# Editing a minibinder against a Nocardia NTF2 family protein

The surface this binder covers is a stretch of helix, with neighboring strands and loops, on a nuclear transport factor 2 family protein from Nocardia. It mixes arginines and histidines with nonpolar side chains. The binder has 93 residues and three helices. Every structure here is computed, and every gain, loss or tie is an estimate from computation rather than a measurement.

Target sequence: MSEPERTRHLYADLQHFYAAQMRLLDDGFAEEWAATFEPDGSLVQSHRSSARKGRADIADGLRRTVERLRASGTVRRHWIGNITIENDSAAADVIHTRYYALIVESDGEQAPRVHLSADIRDQLVPDRHTWLVRERTITHDPVPTTTPGK

Starting binder: VSILAIFLEALRSIADEFMASSRRRRSRRGRRRNRRRARRVVEEMMEDYLEKAKKIISKSSSSDDDDDDDQDDIYEEIKKIALDFYYELFIDI

Co-folded model of the target and the binder:
């Protein structure tokens, strides 16, 4: 298989991986979604003071989000795109990706809205016929804050 | 006035803002049950963030360092925890 052909296959497989992973996230399958991370994988949100580490912590975060969204009747979907493979070598075991995410929310009262826009970087490790996320770093675009205190 | 009391007031203010925002979006039948469930979820989250703040305050006290710069650092750390609560409620991914 040629290098360009191997790159095309990798990119197609990555798109399917992300599509399936975002479906688990959007459908609220917290344990299954967390299982797409390494057992000690990290979910870093650059604006928060600490990362979620390990599948239990990662699943707990999504579970709390699902409970909150259900309580408000909100449907959320993660739309991702502009996926690039950032590695210098296609032979590297760890795959570094970068992509954009738009998180769209609908609640049946207002038109669907963009909740958040983000730039995301992943470290992916091969696992059987798919990947596990070693580390995801999410940097959301600026939003207005109506925050406490100041 | 204790740092913990200030922090709890900030968490309460954030939670109240969130509950008020949700009320504006859903003013229909069945809303009472949904409102009560939403409030419980928010209160559980508040308890988690309160515990985080208590650990920071407890660690600072056991160091026995009474530098004014240390008090400012603790305040800034507590502020970051309150911002994390805001982000989970309003900016969560």
């Amino acid at each position: 298989m040629s290098e360009p052909e191997r790159t095309r296959h990798l990119y197609a497989d990555l798109q399917h991986f992300y599509a399936a992973q975002m479906r688990l996230l959007d459908d609220g399958f917290a344990e299954e979604w967390a299982a797409t991370f390494e057992p000690d994988g990290s979910l870093v949100q650059s604006h928060r003071s600490s990362a979620r580490k390990g599948r239990a912590d990662i699943a707990d975060g999504l579970r709390r989000t699902v409970e909150r969204l259900r309580a408000s009747g909100t449907v959320r979907r993660h739309w991702i795109g502009n996926i690039t493979i950032e590695n210098d070598s296609a032979a590297a075991d760890v795959i570094h990706t970068r992509y954009y995410a738009l998180i769209v929310e609908s609640d049946g009262e207002q038109a669907p809205r963009v909740h958040l826009s983000a730039d995301i970087r992943d470290q992916l490790v091969p696992d059987r016929h798919t990947w596990l996320v070693r580390e995801r770093t999410i940097t959301h675009d600026p939003v207005p804050t109506t925050t406490p205190g100041k | 006035v204790s740092i913990l009391a200030i922090f709890l007031e900030a968490l309460r203010s954030i939670a109240d803002e969130f509950m008020a925002s949700s009320r504006r979006r859903r003013s229909r039948r069945g809303r009472r049950r949904n409102r009560r469930r939403a409030r419980r979820v928010v209160e559980e989250m508040m308890e988690d963030y309160l515990e985080k703040a208590k650990k920071i305050i407890s660690k600072s006290s056991s160091s026995d360092d009474d530098d004014d710069d240390d008090q400012d650092d603790i305040y800034e750390e507590i502020k970051k925890i309150a911002l994390d609560f805001y982000y989970e409620l309003f900016i969560d991914i």

At the start, the binder's second helix lies against the target's Arg64 and Glu67, while its third runs past the target loop from His47 to Ser49 and ends in a short tail, Asp92 and Ile93. Each mutant is compared with the parent, meaning the best design so far.

Mutant 1. D92P is predicted to impair binding severely. In the binder's tail, Asp92 forms a salt bridge with the target's Arg68 and hydrogen bonds to Thr65 and, through its backbone, to Arg76 and His115. Proline has neither a charge nor a backbone NH, and it restricts the chain's shape. Any of these could matter, but the mutant has no reliable pose to inspect.

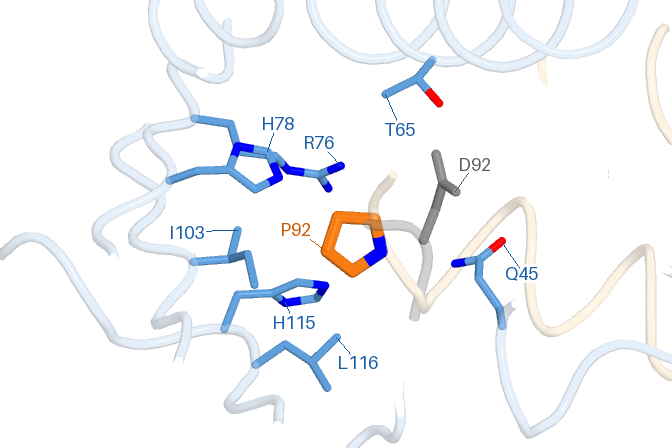
D92P near the target's Thr65, Arg76 and His115, with the old side chain gray, the new one orange and target residues blue. Here and below, any dashes link polar atoms that lie close in one sampled model; the text counts only contacts that most of the models share.

Mutant 2. I14R is expected to make little difference. Ile14, in the binder's first helix, rests on Pro148 near the target's C-terminus, whereas arginine only grazes Thr146. That nonpolar contact seems dispensable, and the parent stays.

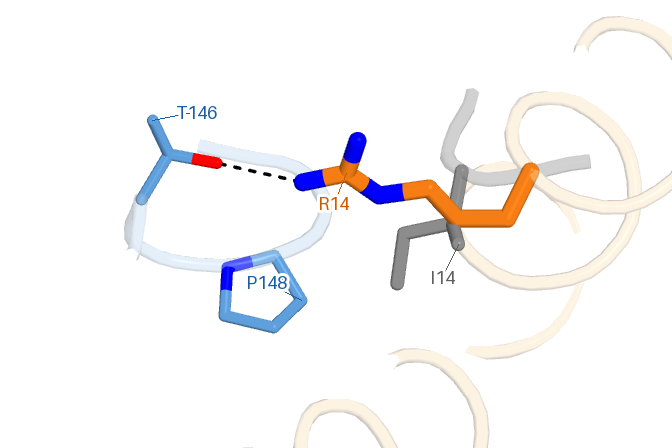
I14R beside the target's Thr146 and Pro148.

Mutant 3. I93F is expected to help, and becomes the parent. The binder's last residue, as isoleucine, packs against the target's Ile103, Leu116 and Ile138. Phenylalanine keeps the backbone hydrogen bond to His78 but settles among Trp33, Leu43, Gly61, Leu62 and Thr65. The larger, flat ring probably fills this mostly nonpolar pocket better, enough to outweigh the neighboring binder residue Asp92 losing its bonds to Thr65 and Arg68.

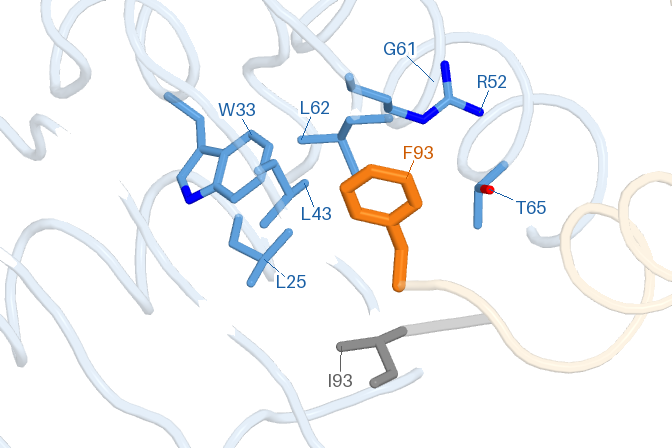
I93F among the target's Trp33, Leu43, Leu62 and Thr65.

Mutant 4. D84Y/Y86N/F93N is expected to hurt badly. In the parent's third helix, Asp84 pairs with the target's Arg48 and hydrogen bonds to Ser49, while Tyr86 lies on Thr145. The mutant gives up both side chains and swaps the pocket-filling ring for a small polar amide. No dependable pose emerges, and the blame cannot be divided among the edits.

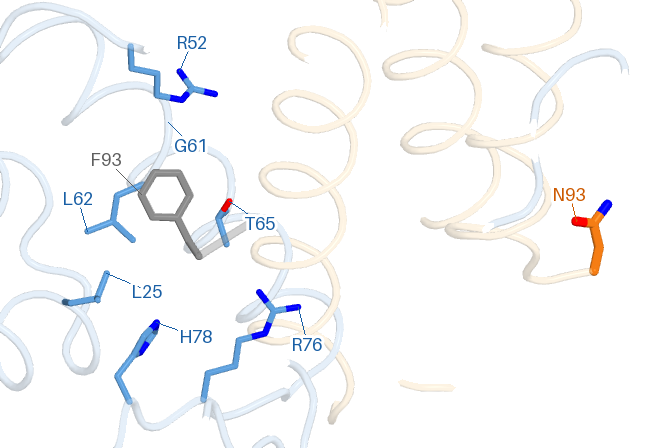
F93N, laid onto the parent's pose, near the target's Leu25, Leu62 and Thr65.

Mutant 5. For R37S/Y87I/L89E, the prediction is a large loss of binding, with no trustworthy placement on the target. The binder's Arg37 has no stable contact to lose, but Tyr87 packs against the target's His47 and Arg48, and Leu89 against Arg68. Glutamate might look like a good partner for that arginine, yet it replaces a nonpolar helix residue. Lost packing is a plausible cause, though no edit is isolated.

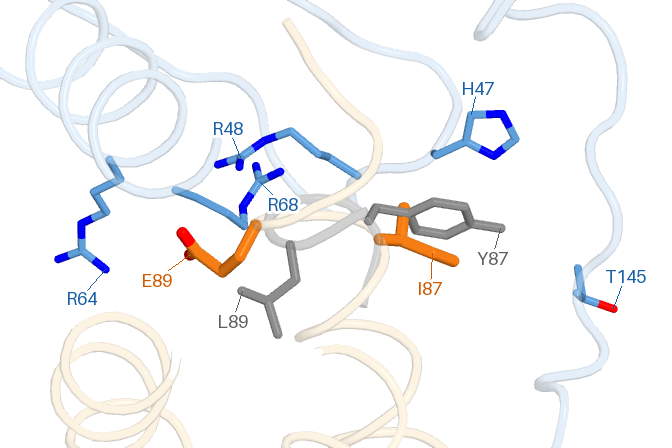
Y87I and L89E with the target's His47, Arg48 and Arg68.

Mutant 6. R25N/V42P/D84E is predicted to impair binding greatly. The parent's Arg25 touches the target's Asp107, and Val42 only brushes Arg68. Proline at 42 may well disrupt the binder's second helix, while glutamate at 84 keeps the charge but may overreach Arg48 and Ser49. Without a credible pose, these remain guesses.

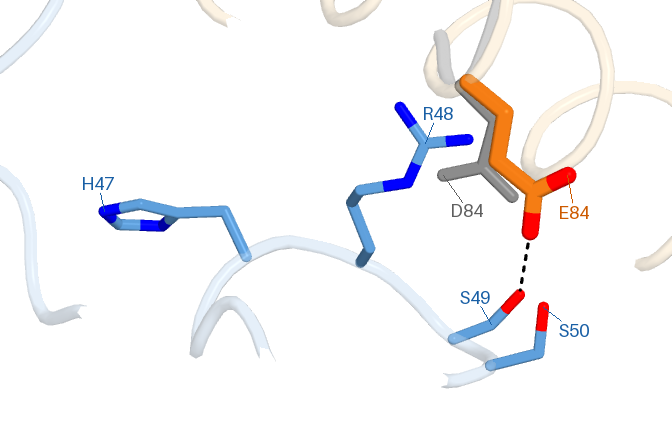
D84E beside the target's Arg48, Ser49 and Ser50.

Mutant 7. M45Q is predicted to improve binding and is carried forward. Met45, in the binder's second helix, packs against the target's Arg64 and Arg68. Glutamine preserves that packing and adds hydrogen bonds to Glu67, Arg68 and the backbone of Arg64. Similar in length to methionine, it ends in an amide that both donates and accepts hydrogen bonds, which likely suits a patch carrying both charges.

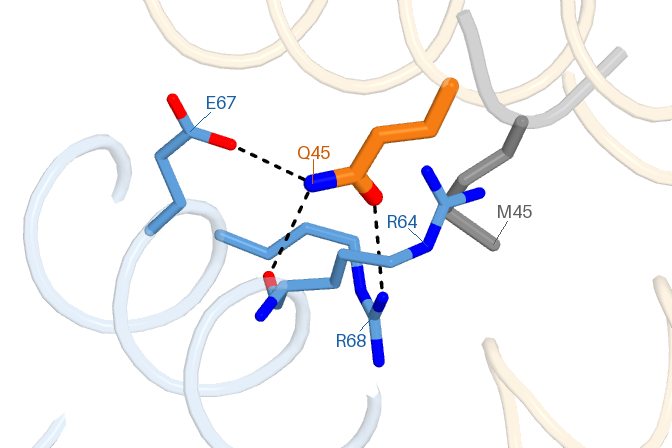
M45Q against the target's Arg64, Glu67 and Arg68.

Mutant 8. I14V/D48F/D84L is expected to hurt heavily. The binder's Ile14 now has no steady partner, but Asp48 forms a salt bridge with the target's Arg64, as Asp84 does with Arg48. Nonpolar replacements can make neither bridge, which may be why no convincing pose is found. Their separate costs are unknown.

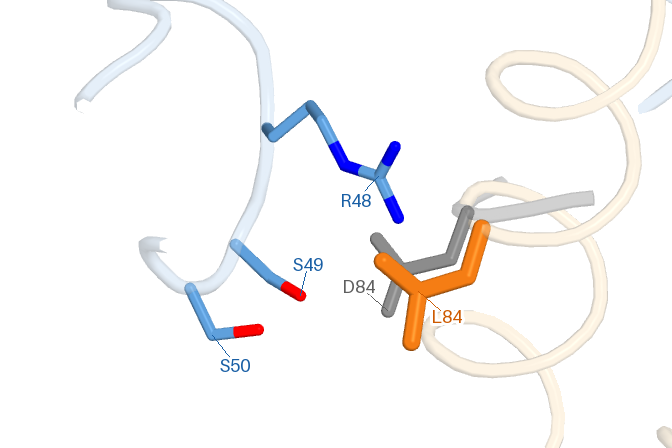
D84L, laid onto the parent's pose, beside the target's Arg48 and Ser49.

Mutant 9. N34Y leaves predicted binding about the same. Asn34, in the binder's second helix, hardly reaches the target's Ala71, while tyrosine spreads across Ala71, Ser72 and Gly73. Extra contact at the rim of the site apparently adds little, and the edit is dropped.

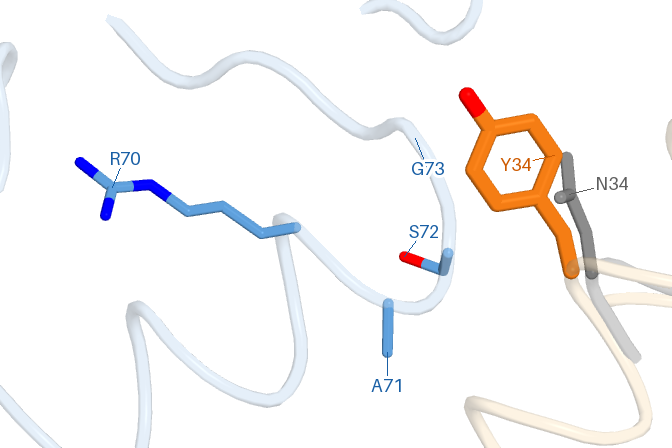
N34Y over the target's Ala71, Ser72 and Gly73.

Mutant 10. With E17T, no real change is expected. Glu17, in the binder's first helix, skims the target's Thr146 and Pro148, and the shorter threonine skims only Pro148. So light a contact seems to offer little to lose.

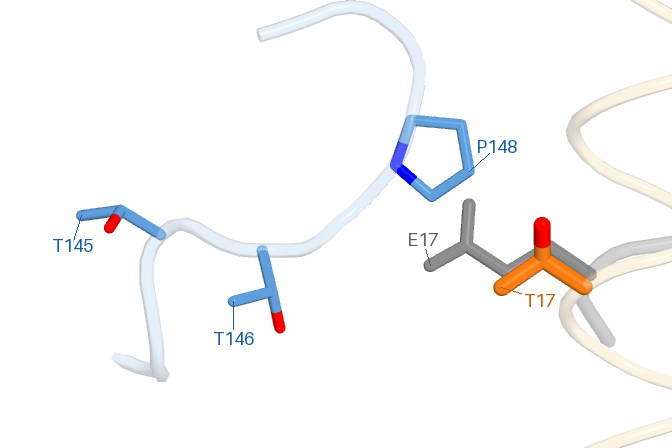
E17T near the target's Thr146 and Pro148.

Mutant 11. R37Q is expected neither to help nor to hurt. Both side chains pack on the target's Ala71 from the binder's second helix, which suggests that the positive charge is unimportant here. The parent is unchanged.

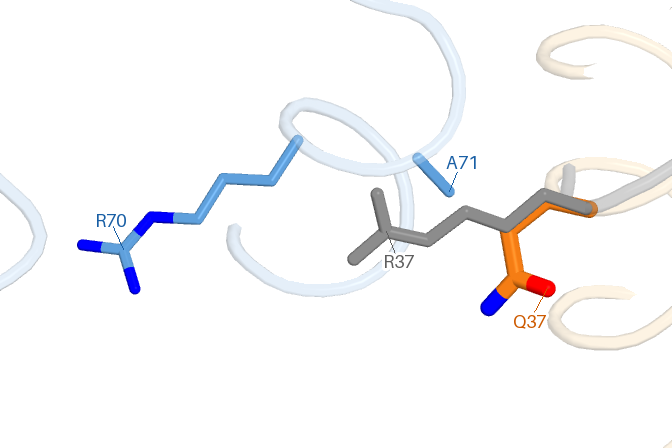
R37Q next to the target's Arg70 and Ala71.

Mutant 12. I91F is expected to help, giving a new parent. At the end of the binder's third helix, Ile91 packs against the target's Leu116, His140 and Val143. Phenylalanine retains these partners and also reaches His47. An aromatic ring can lie against histidines as well as aliphatic side chains, so a fuller fit is the likely explanation.

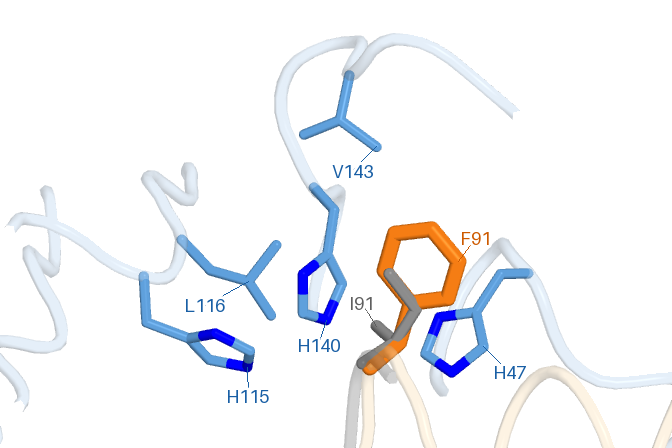
I91F among the target's His47, Leu116, His140 and Val143.

Mutant 13. L83R is predicted to be neutral and is not kept. In this parent, neither leucine nor arginine at this third-helix position holds a steady contact with the target. Some peripheral packing disappears elsewhere, without evident cost.

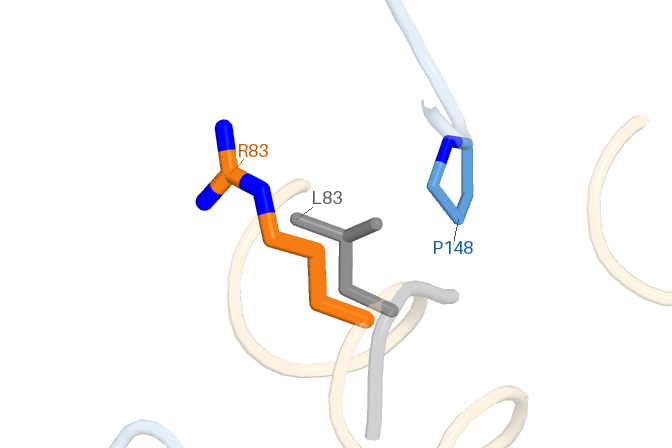
L83R with the target's Pro148.

Mutant 14. D92P, applied to the current parent, is predicted to impair binding, though less drastically than before. The binder's Asp92 now forms salt bridges with the target's Arg48 and Arg52, a hydrogen bond to the target's Gln45 and a backbone bond to Arg76. Proline merely packs on Arg76. Both proline mutants suggest that the tail benefits from an acidic residue with an unconstrained backbone.

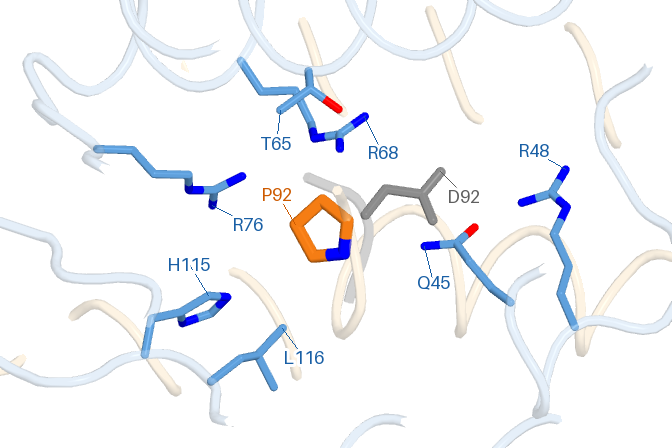
D92P near the target's Gln45, Arg48 and Arg76.

Mutant 15. N34Q should have little effect on predicted binding. The binder's asparagine and the slightly longer glutamine both rest on the target's Ser72. As with tyrosine, this position seems tolerant, and the parent stays.

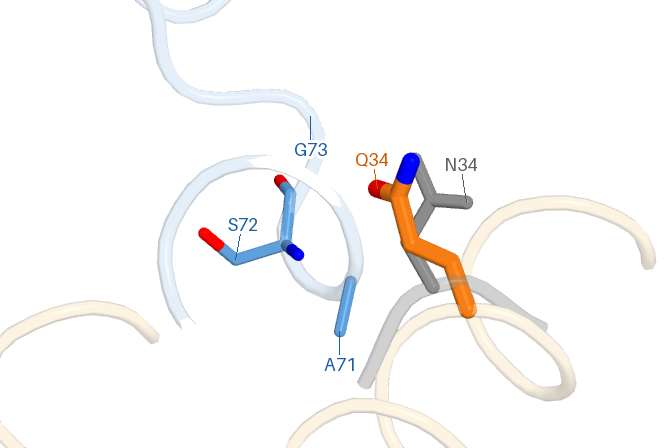
N34Q beside the target's Ala71 and Ser72.

Mutant 16. S2T is expected to leave binding as it is. The residue sits at the binder's N-terminus, where neither serine nor threonine engages the target, so the added methyl group is not kept.

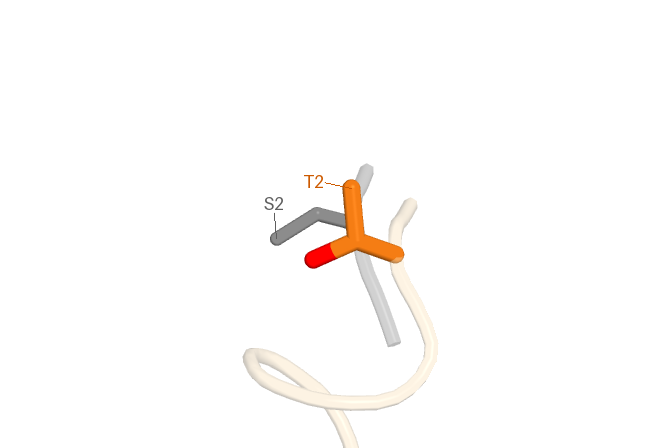
S2T, with no target residue close enough to be drawn.

Mutant 17. F93R is expected to hurt. The binder's Phe93 is enclosed by the target's Leu25, Trp33, Leu43, Gly61, Leu62 and Thr65. Of these, arginine keeps only Leu43, turning toward Ile103 and Ile138 and hydrogen bonding to the target's Gln45. The backbone bond to His78 also goes. A new polar bond probably cannot repay the loss of the ring and the cost of placing a charge in nonpolar surroundings.

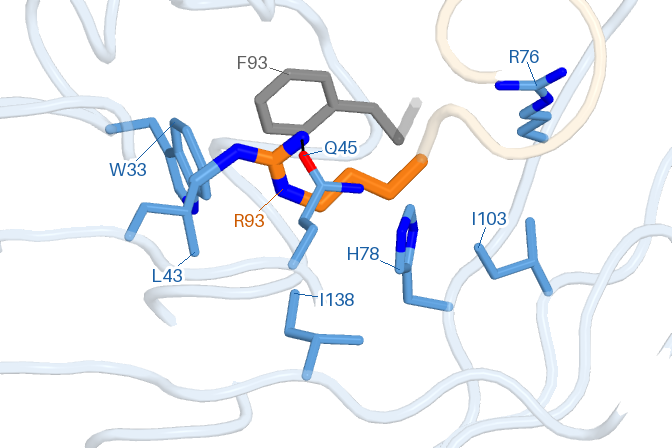
F93R among the target's Trp33, Leu43, Gln45 and Ile103.

Mutant 18. K80N/L83R/Y87T is predicted to improve binding, and all three third-helix edits are kept. The parent's Lys80 and Leu83 have no steady contacts, but Asn80 packs on the target's Ser49, and Arg83 hydrogen bonds to the backbone of Ser46 and His47. Thr87 preserves tyrosine's packing on His47 and Arg48 and adds a hydrogen bond to the His47 backbone. Since L83R alone is neutral, the smaller residue at 87 may give arginine access to the loop, but the gain belongs to the combination.

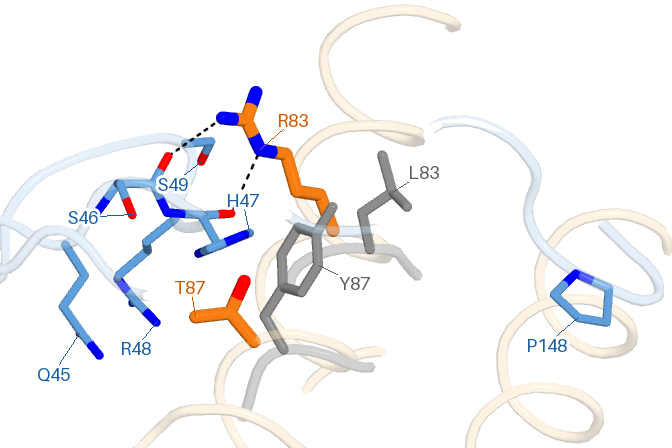
L83R and Y87T along the target's Ser46, His47, Arg48 and Ser49.

The best design overall carries M45Q/K80N/L83R/Y87T/I91F/I93F. It is predicted to bind far better than the starting binder, and its interface is modelled with confidence.

Final binder: VSILAIFLEALRSIADEFMASSRRRRSRRGRRRNRRRARRVVEEQMEDYLEKAKKIISKSSSSDDDDDDDQDDIYEEIKNIARDFYTELFFDF

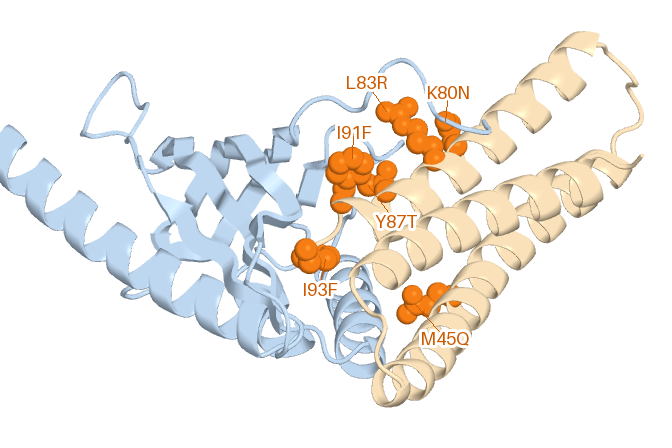
The final complex, with the target pale blue, the binder pale orange and side chains that differ from the start shown as orange spheres.

Against this target, the predictions favor an aromatic anchor surrounded by well-matched polar contacts. Phenylalanine at binder position 93 fills the pocket lined by the target's Trp33, Leu43 and Leu62, and another at 91 fits against His47, Leu116 and His140. Between them, Asp92 answers the target's nearby arginines. On the second helix, glutamine at binder position 45 both packs and hydrogen bonds along the target's Arg64, Glu67 and Arg68.

The target loop from Ser46 to Ser49 appears to suit polar partners, supplied together by the binder's Asn80, Arg83 and Thr87 alongside Asp84. The binder's Asp48 and Glu88 pair with the target's Arg64. Asp48 and Asp84 look worth keeping, although they are only ever replaced alongside other edits.

The predictions argue against proline at binder position 92, arginine in place of the ring at 93, and probably proline within a helix or nonpolar replacements for the salt-bridging acids. The single edits tried at binder positions 2, 14, 17, 34 and 37 offer little in either direction.